# Antibody Fv mutations against a ParB-like nuclease domain-containing protein

The target is a ParB-like nuclease domain-containing protein from Thermoactinomyces sp. DSM 45892: MSTKSVVMIELDRIQIPYELAESKPREEKLERIRQHIQKSGELDEYIVVHQESLTLVDGYIRYLVARELGFTFVPVRWGNLREFGLYR

The starting Fv, numbered sequentially along each chain: VH: EVQLQESGPGLVQPSQSLSITCTVSGFDLSYAFIHWVRQSPGKGLEWLGVIIPGSDTDYNAAFISRLSISKDNSKSQVFFKMNSLQTNDTAIYFCVRQTFMPIIVLYWGQGTLVTVSA VL: DVLMTQTPLSLPVSLGDQASISCRSSQTVVDTKGNSYLEWYLQKPGQSPKLLIYKASNRYSGVPDRFSGSGSGTDFTLKISRVEAADLGVYYCFQMNNLSLTFGGGTKLEIK

Predicted starting complex, target first:
């Protein structure tokens, strides 16, 4: 993995797939992620985004919590849409 | 509370290698962004590189050929190694933790002076 | 690579003077709402740099209101309305460029 695989992007530029936007994440997982980020100031896992379209590939709960907590820019990894078609 | 402390050799001879250890506490290193920055009278603050979660690194292009950053999450330590030092590498070296909430805030170590002299 | 140029490099003042420090950046991180992510730090002698201003114009917690930041695009200014002894030191503009930290060359605020 090269050092170029992680970039800082603005949350508002991330495109949310329709299926994820319609999903209802479990409150237990939201709260666990929220507690981690509030305590540490850091994400526990990278949000994964498709480079060409800026479409969210993985990390939707982390995306939601980061928005809730007022992050503007977040570190993301580039990912492949085919590998991350499911909600996570 | 967040603390970072650098430990280095003080005096280094030209052409030798520099090794500095940054020991951290008050946060989990495995999730952190840790930068190295040096400060010299002639050049002010100079970013050298960063190690990020997953141990990927990014380096200042001017230093990439002679700089290596690594870490041991279980020991809460970040390691800085720079080869082929010359006198213009004399500087105070800092490890720096970056956070993102809701703005970028930098938490600096106290710095360690490295003098490169024959 | 991003170049950040501060002027002046040295700024001699008398206590109580107004001071003005400029930072010009070859490119600036701007969010979709137009906020410029330019910060100002003060490093007092023997200390590490401390945050003064974030997002170009917002004072960080505990920073006196005699410090003000302004500017947008590529040109930014830090003003100190009445310099006190505690304000002496080196001022840096700062911007994160992707994963790297970019600092201006510094402006030393010192007594005439």
């Amino acid at each position: 993995m090269s050092t170029k695989s992680v970039v800082m992007i603005e949350l508002d530029r991330i495109q949310i797939p329709y299926e994820l936007a319609e999903s209802k994440p479990r409150e237990e997982k939201l709260e666990r992620i929220r507690q981690h980020i509030q305590k540490s100031g850091e994400l526990d896992e990278y949000i994964v985004v498709h480079q060409e379209s800026l479409t969210l590939v993985d990390g939707y709960i982390r995306y939601l919590v980061a928005r809730e907590l007022g992050f503007t820019f977040v570190p993301v990894r580039w990912g492949n849409l085919r590998e991350f078609g499911l909600y996570r | 509370e967040v603390q970072l402390q650098e430990s280095g050799p003080g005096l280094v001879q030209p052409s030798q290698s520099l090794s500095i250890t940054c020991t951290v506490s008050g946060f989990d290193l495995s999730y952190a962004f840790i930068h190295w920055v040096r400060q010299s009278p002639g050049k002010g603050l100079e970013w050298l590189g960063v190690i990020i979660p997953g141990s990927d690194t990014d380096y200042n292009a001017a230093f990439i050929s002679r700089l290596s950053i690594s870490k041991d999450n279980s020991k809460s330590q970040v390691f800085f190694k720079m080869n082929s030092l010359q006198t213009n590498d004399t500087a105070i070296y800092f490890c720096v933790r970056q956070t993102f909430m809701p703005i970028i805030v930098l938490y600096w170590g106290q710095g360690t002076l490295v003098t490169v002299s024959a | 690579d991003v170049l950040m140029t501060q002027t002046p490099l040295s700024l001699p003042v008398s206590l109580g003077d107004q001071a003005s420090i400029s930072c010009r950046s070859s490119q600036t991180v701007v969010d979709t709402k137009g906020n410029s992510y330019l910060e100002w730090y003060l490093q007092k002698p023997g200390q590490s740099p401390k945050l003064l201003i974030y997002k170009a114009s917002n004072r960080y917690s505990g920073v006196p209101d005699r410090f003000s930041g302004s500017g947008s695009g590529t040109d930014f200014t830090l003003k100190i309305s009445r310099v006190e002894a505690a304000d002496l030191g080196v001022y840096y503009c700062f911007q994160m460029n992707n994963l790297s930290l970019t600092f201006g060359g510094g402006t030393k605020l010192e007594i005439k």

Every structure and binding effect described here is computed rather than measured.

## Round 1: heavy p.Pro53Met

Heavy p.Pro53Met is predicted to boost binding greatly. In CDR-H2, the proline lies against target Tyr46 and makes a backbone hydrogen bond to it. Methionine keeps both interactions and also reaches target Glu45, so its longer, flexible side chain probably covers this loop better. Nearby, heavy Ile52 gains contact with Tyr46, and heavy Asp56 trades its salt bridge with target Arg77 for a hydrogen bond to the same tyrosine. This design becomes the template.

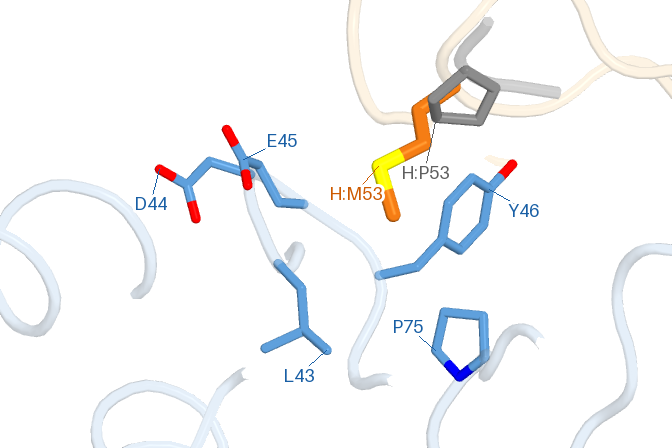
Heavy p.Pro53Met near target Glu45 and Tyr46, with the old side chain gray, the new one orange and target residues blue. These views use one predicted model apiece and draw its polar contacts as dashes; the text goes by what most predictions agree on, which may be fewer bonds.

## Round 2: light p.Leu99Ile

With light p.Leu99Ile, predicted affinity decreases. The CDR-L3 leucine rests on Val6 and Met8 in a target strand, whereas isoleucine only grazes them. The two residues are similarly hydrophobic, which points to shape: branching closer to the backbone seems to spoil the fit. Leucine stays.

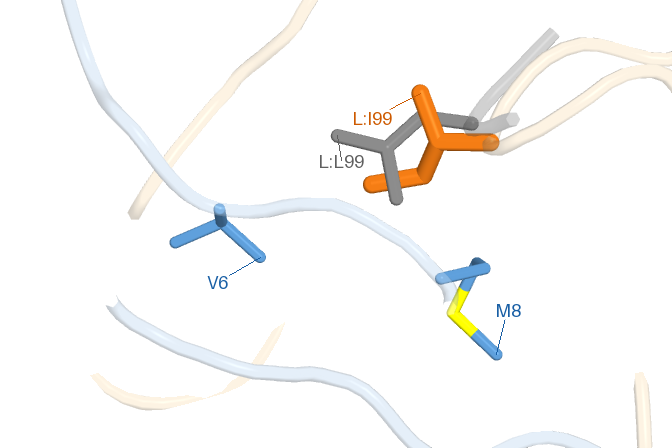
Light p.Leu99Ile with target Val6 and Met8.

## Round 3: light p.Thr32Tyr

The calculation strongly disfavors light p.Thr32Tyr. In CDR-L1, threonine sits against target Glu10 and Arg13 and hydrogen-bonds to Glu10 through both backbone and side chain. Tyrosine keeps the backbone bond but loses the other, lying against target Asp12 and Arg13 instead. Its hydroxyl is presumably too far out to replace threonine's, and the template is unchanged.

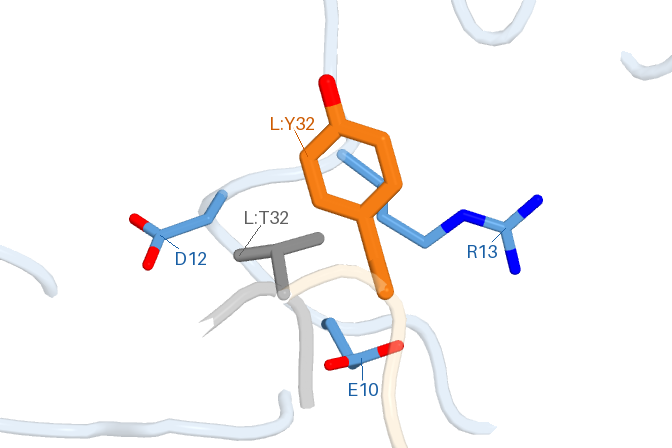
Light p.Thr32Tyr beside target Glu10, Asp12 and Arg13.

## Round 4: light p.Tyr37Phe and p.Asn98Lys

Together, light p.Tyr37Phe and p.Asn98Lys come out far behind in the prediction. In the template, light Tyr37 hydrogen-bonds to target Thr72 and contacts Phe73, while light Asn98 touches target Val7 and bonds to the Met8 backbone. Phenylalanine lacks the hydroxyl, and lysine replaces a short amide with a long, charged chain. Either could matter, but the variant cannot be placed reliably on the target, so its contacts are unknown. Neither mutation is kept.

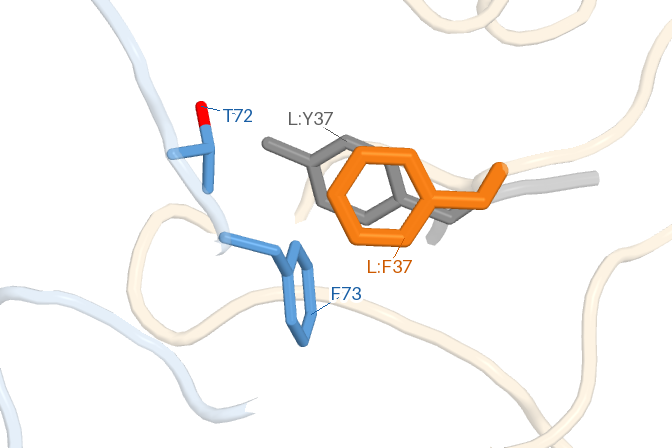
Light p.Tyr37Phe with target Thr72 and Phe73.

## Round 5: heavy p.Phe33Arg

Heavy p.Phe33Arg is inferior by the score. The CDR-H1 phenylalanine touches target Met8 and Pro75, and arginine retains only Met8. Light Met96 also loses target Phe73. A long cation that finds no salt bridge may be poorly suited to these nonpolar neighbors, and the mutation is dropped.

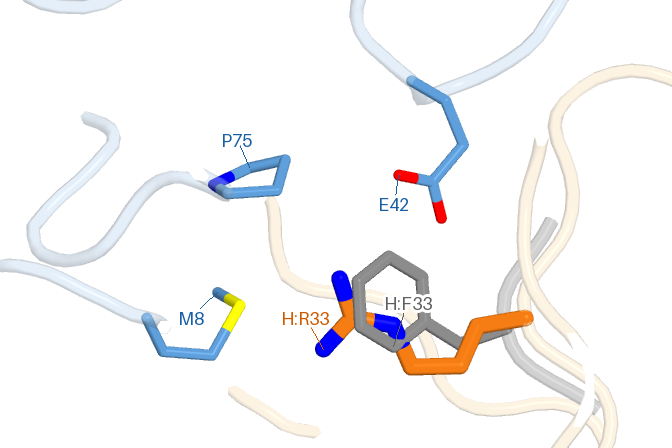
Heavy p.Phe33Arg near target Met8, Glu42 and Pro75.

## Round 6: heavy p.Met53Tyr

Heavy p.Met53Tyr is predicted to diminish binding. Tyrosine preserves methionine's interactions with target Glu45 and Tyr46, reaches Leu43 and Pro75, and adds a hydrogen bond to the Leu43 backbone. Those gains do not explain the result. The rigid ring may disturb its surroundings, since heavy Phe33 loses target Met8 and light Met96 loses target Phe73. Methionine remains.

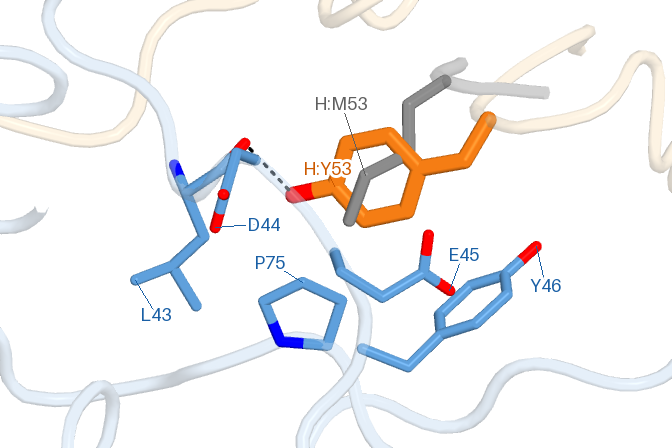
Heavy p.Met53Tyr alongside target Leu43, Glu45, Tyr46 and Pro75.

## Round 7: light p.Val29Leu

Predicted affinity decreases sharply with light p.Val29Leu. The CDR-L1 valine leans on target Phe73, but the leucine variant yields no trustworthy binding geometry. There may be little room for a longer side chain, though no contacts are available to confirm that. The template keeps valine.

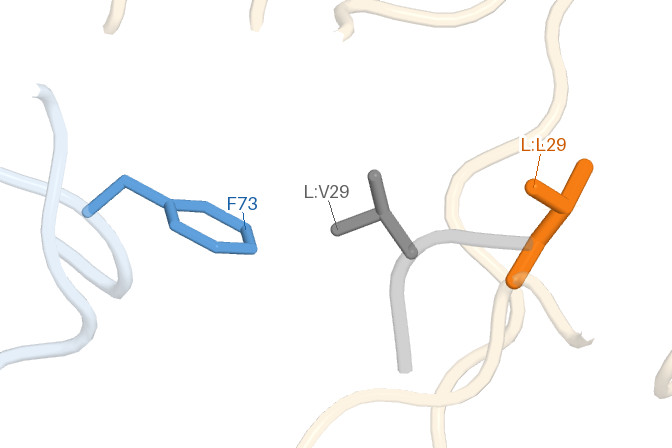
Light p.Val29Leu with target Phe73.

## Round 8: heavy p.Gln98Met and p.Met101Tyr

The calculation favors heavy p.Gln98Met combined with p.Met101Tyr, both in CDR-H3. Heavy residue 98 only brushes target Glu42, before and after. Heavy Tyr101 keeps methionine's contacts with target Leu69 and Phe71 and adds the helical Ile37, while heavy Asp56 regains its salt bridge to target Arg77. A broad ring plausibly covers the hydrophobic patch better, although the mutations are not tested separately. Both enter the template.

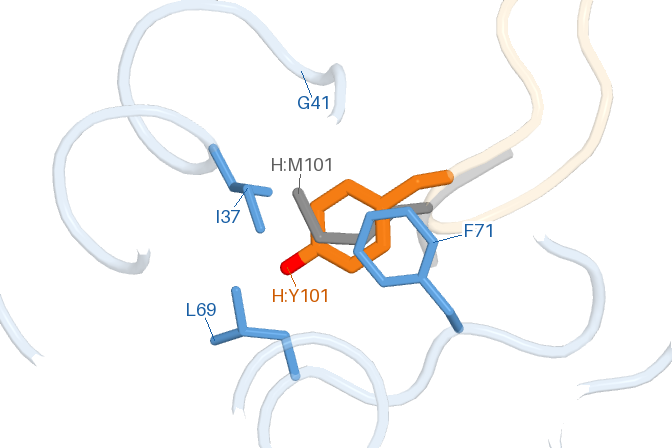
Heavy p.Met101Tyr among target Ile37, Leu69 and Phe71.

## Round 9: heavy p.Asp56Trp and light p.Tyr37Leu

Heavy p.Asp56Trp with light p.Tyr37Leu is markedly inferior by the score. Heavy Trp56 gives up aspartate's hydrogen bond to target Tyr46 and salt bridge to Arg77, settling against Lys4, Ser5 and Val6. Light Leu37 still touches target Phe73 but loses Thr72, hydrogen bond included. Both sites exchange polar interactions for nonpolar bulk, so either could be responsible, and the pair is discarded.

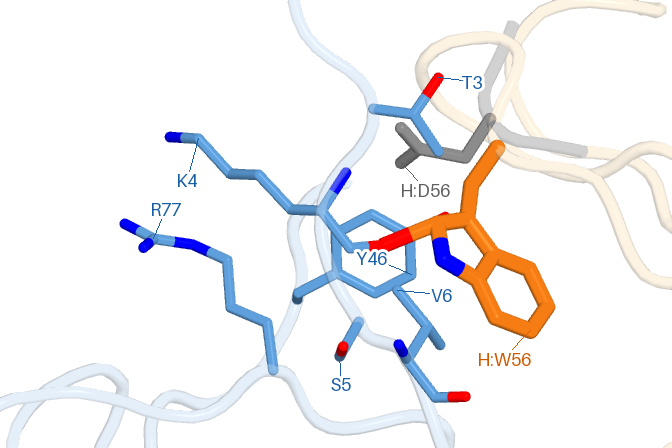
Heavy p.Asp56Trp with target Lys4, Ser5, Val6, Tyr46 and Arg77.

## Round 10: heavy p.Tyr31Asp and light p.Leu99Lys

A large loss of binding is predicted for heavy p.Tyr31Asp plus light p.Leu99Lys. Heavy Tyr31 spreads across target His36, Glu42 and Asp44, whereas aspartate offers just a hydrogen bond to His36 and brings negative charge toward an acidic loop. Light Lys99 stays against target Val6 and bonds to its backbone, but loses Met8. The new bonds apparently cannot make up for the lost packing, and neither mutation is retained.

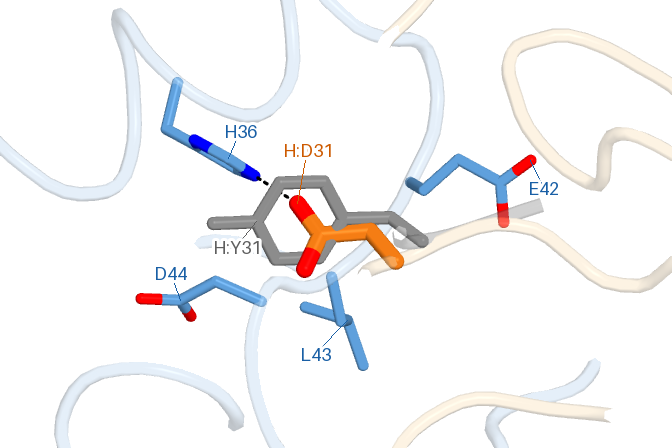
Heavy p.Tyr31Asp near target His36, Glu42 and Asp44.

## Round 11: heavy p.Phe100Pro and p.Tyr101Asp

Heavy p.Phe100Pro and p.Tyr101Asp jointly come out behind in the prediction. Heavy Phe100 rests on target Met8, while proline only skims Met8 and Glu42. Heavy Asp101 keeps target Phe71 and bonds to the Thr72 backbone, but abandons Ile37 and Leu69. Removing both rings probably leaves too much hydrophobic surface uncovered. The template stands.

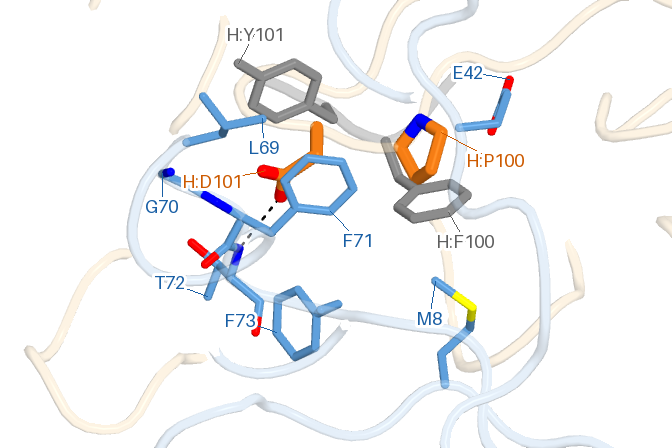
Heavy p.Phe100Pro and p.Tyr101Asp with target Met8, Glu42, Leu69, Phe71 and Thr72.

## Round 12: heavy p.Asp58Trp and light p.Thr32Tyr

The pairing of heavy p.Asp58Trp and light p.Thr32Tyr is heavily disfavored by the calculation. In CDR-H2, tryptophan replaces aspartate's salt bridge to target Lys4 with a contact to Val6. Light Tyr32 again loses the side-chain bond to target Glu10. Because that mutation is already very costly alone in round 3, the tryptophan's share is uncertain. Both are set aside.

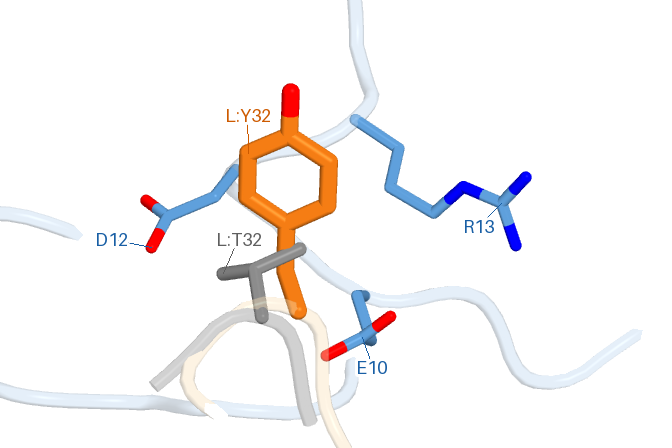
Light p.Thr32Tyr with target Glu10, Asp12 and Arg13.

## Round 13: heavy p.Phe33His and p.Gly54Lys

Predicted affinity increases with heavy p.Phe33His and p.Gly54Lys. Heavy His33 keeps target Met8 but loses Pro75, as arginine does in round 5, so losing Pro75 does not preclude a gain. Heavy Gly54 has no lasting contact, whereas lysine forms a salt bridge with target Glu45 and lies along Tyr46. Heavy Ile104 also picks up target Phe73. The charge pairing is an attractive explanation, but neither mutation is isolated. The template takes both.

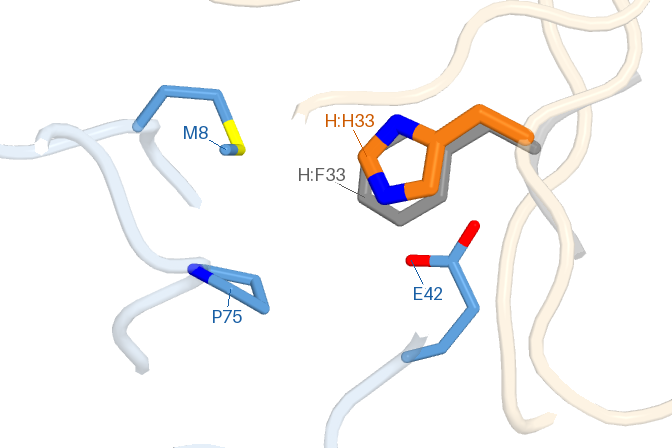
Heavy p.Phe33His beside target Met8, Glu42 and Pro75.

## Round 14: heavy p.Met53Arg and light p.Thr32Ser

Heavy p.Met53Arg with light p.Thr32Ser falls well behind in the prediction. Heavy Arg53 keeps methionine's contacts and adds a salt bridge to target Glu42 and a bond to the Leu43 backbone. Light Ser32 preserves the hydrogen bonds to target Glu10 but loses threonine's packing against it. Heavy His33 also loses target Met8. The contacts hardly account for so large a drop, and the pair is rejected.

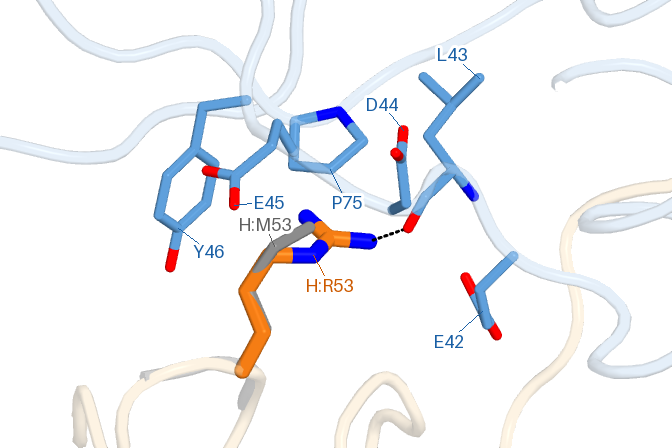
Heavy p.Met53Arg near target Glu42, Leu43, Glu45 and Tyr46.

## Round 15: heavy p.Lys54Gly and light p.Thr32Ser

Combining heavy p.Lys54Gly with light p.Thr32Ser is predicted to diminish binding. Restoring glycine removes the contacts with target Glu45 and Tyr46. Light Ser32 bonds to target Glu10 and now Asp12, again without threonine's packing. The result is consistent with a useful heavy Lys54, though serine may contribute. The same serine accompanies a steeper drop in round 14, suggesting that heavy Arg53 has its own cost. Neither mutation is carried forward.

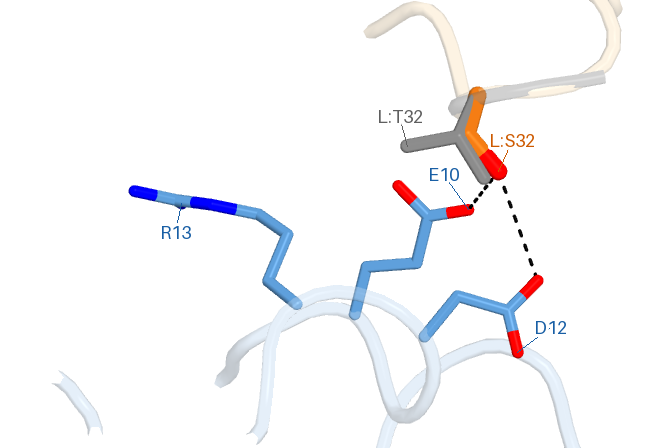
Light p.Thr32Ser beside target Glu10, Asp12 and Arg13.

## Round 16: heavy p.Asp56Glu and light p.Lys33Phe

By the score, heavy p.Asp56Glu with light p.Lys33Phe is far inferior. Heavy Glu56 keeps the charge but leaves target Tyr46, bonding to Ser5 and touching Val6. Light Lys33 is only marginally in contact with target Asp12, and phenylalanine finds no stable partner. The longer acid may be mispositioned, or the lysine's charge may matter even at a distance. The template keeps its residues.

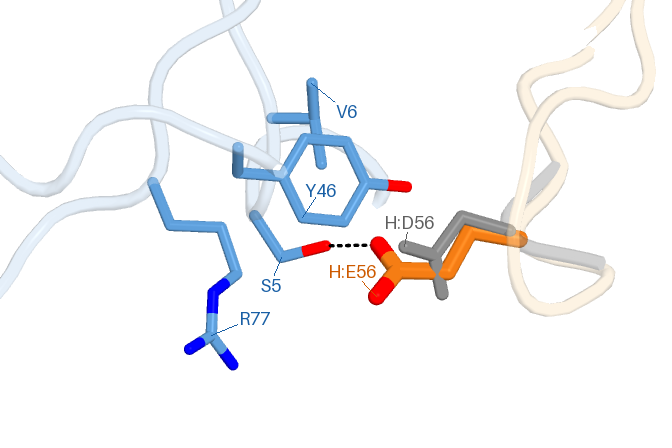
Heavy p.Asp56Glu with target Ser5, Val6, Tyr46 and Arg77.

## Round 17: heavy p.Tyr31Arg and p.Tyr101His

Heavy p.Tyr31Arg and p.Tyr101His together bring a steep decrease in predicted affinity. They replace the ring covering target His36, Glu42 and Asp44 and the one covering Ile37, Leu69 and Phe71. Arginine might seem suited to the acidic loop, but the variant's position on the target is too uncertain to assign contacts or separate the effects. Both tyrosines stay.

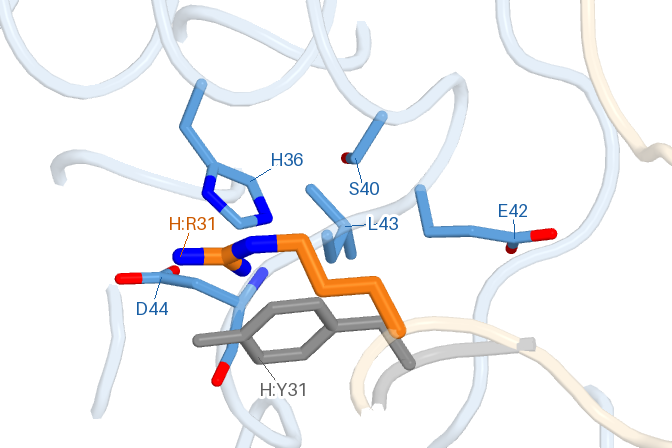
Heavy p.Tyr31Arg, laid onto the earlier design's pose, near target His36, Glu42 and Asp44.

## The final design and what the target wants

The best design is the round 13 template, which comes out far ahead of the start and has a confidently predicted interface. It carries heavy p.Phe33His, p.Pro53Met, p.Gly54Lys, p.Gln98Met and p.Met101Tyr, with the light chain unchanged.

Its sequence: VH: EVQLQESGPGLVQPSQSLSITCTVSGFDLSYAHIHWVRQSPGKGLEWLGVIIMKSDTDYNAAFISRLSISKDNSKSQVFFKMNSLQTNDTAIYFCVRMTFYPIIVLYWGQGTLVTVSA VL: DVLMTQTPLSLPVSLGDQASISCRSSQTVVDTKGNSYLEWYLQKPGQSPKLLIYKASNRYSGVPDRFSGSGSGTDFTLKISRVEAADLGVYYCFQMNNLSLTFGGGTKLEIK

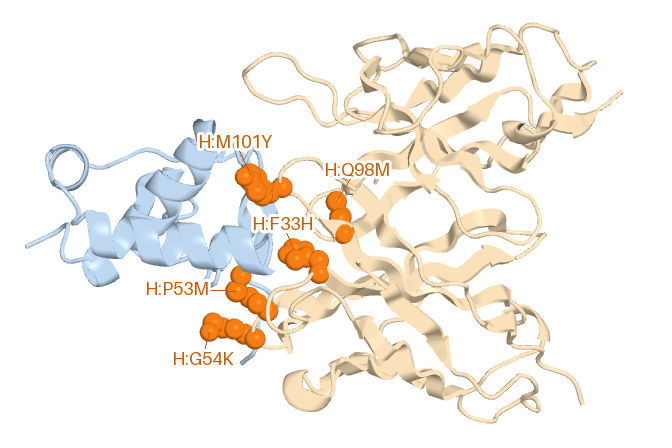
The final complex, with the target pale blue, the binder pale orange and side chains that differ from the start as orange spheres.

Along the target's Glu42 to Tyr46 loop, the predictions favor a flexible methionine at heavy 53, the clearest single gain. Designs that do well surround it with heavy Tyr31, a positive Lys54 facing target Glu45, and a short acidic Asp56 bonded to target Tyr46. Heavy Arg97 and Asp58 supply salt bridges to target Glu42 and Lys4.

On hydrophobic surfaces, the predictions favor rings and well-fitted aliphatic groups: heavy Tyr101 on target Ile37, Leu69 and Phe71, heavy His33 and Phe100 on target Met8, light Leu99 on target Val6 and Met8, and light Val29 on target Phe73. Light Thr32, Tyr37 and Asn98 provide hydrogen bonds to target Glu10, Thr72 and the Met8 backbone. Many of these preferences rest on paired mutations and are correspondingly less certain.

The predictions argue against tyrosine at light 32 or heavy 53, arginine at heavy 33, and even conservative reshaping at light 29 or 99. They also discourage trading established packing for charged side chains, since an extra hydrogen bond or salt bridge repeatedly accompanies weaker predicted binding.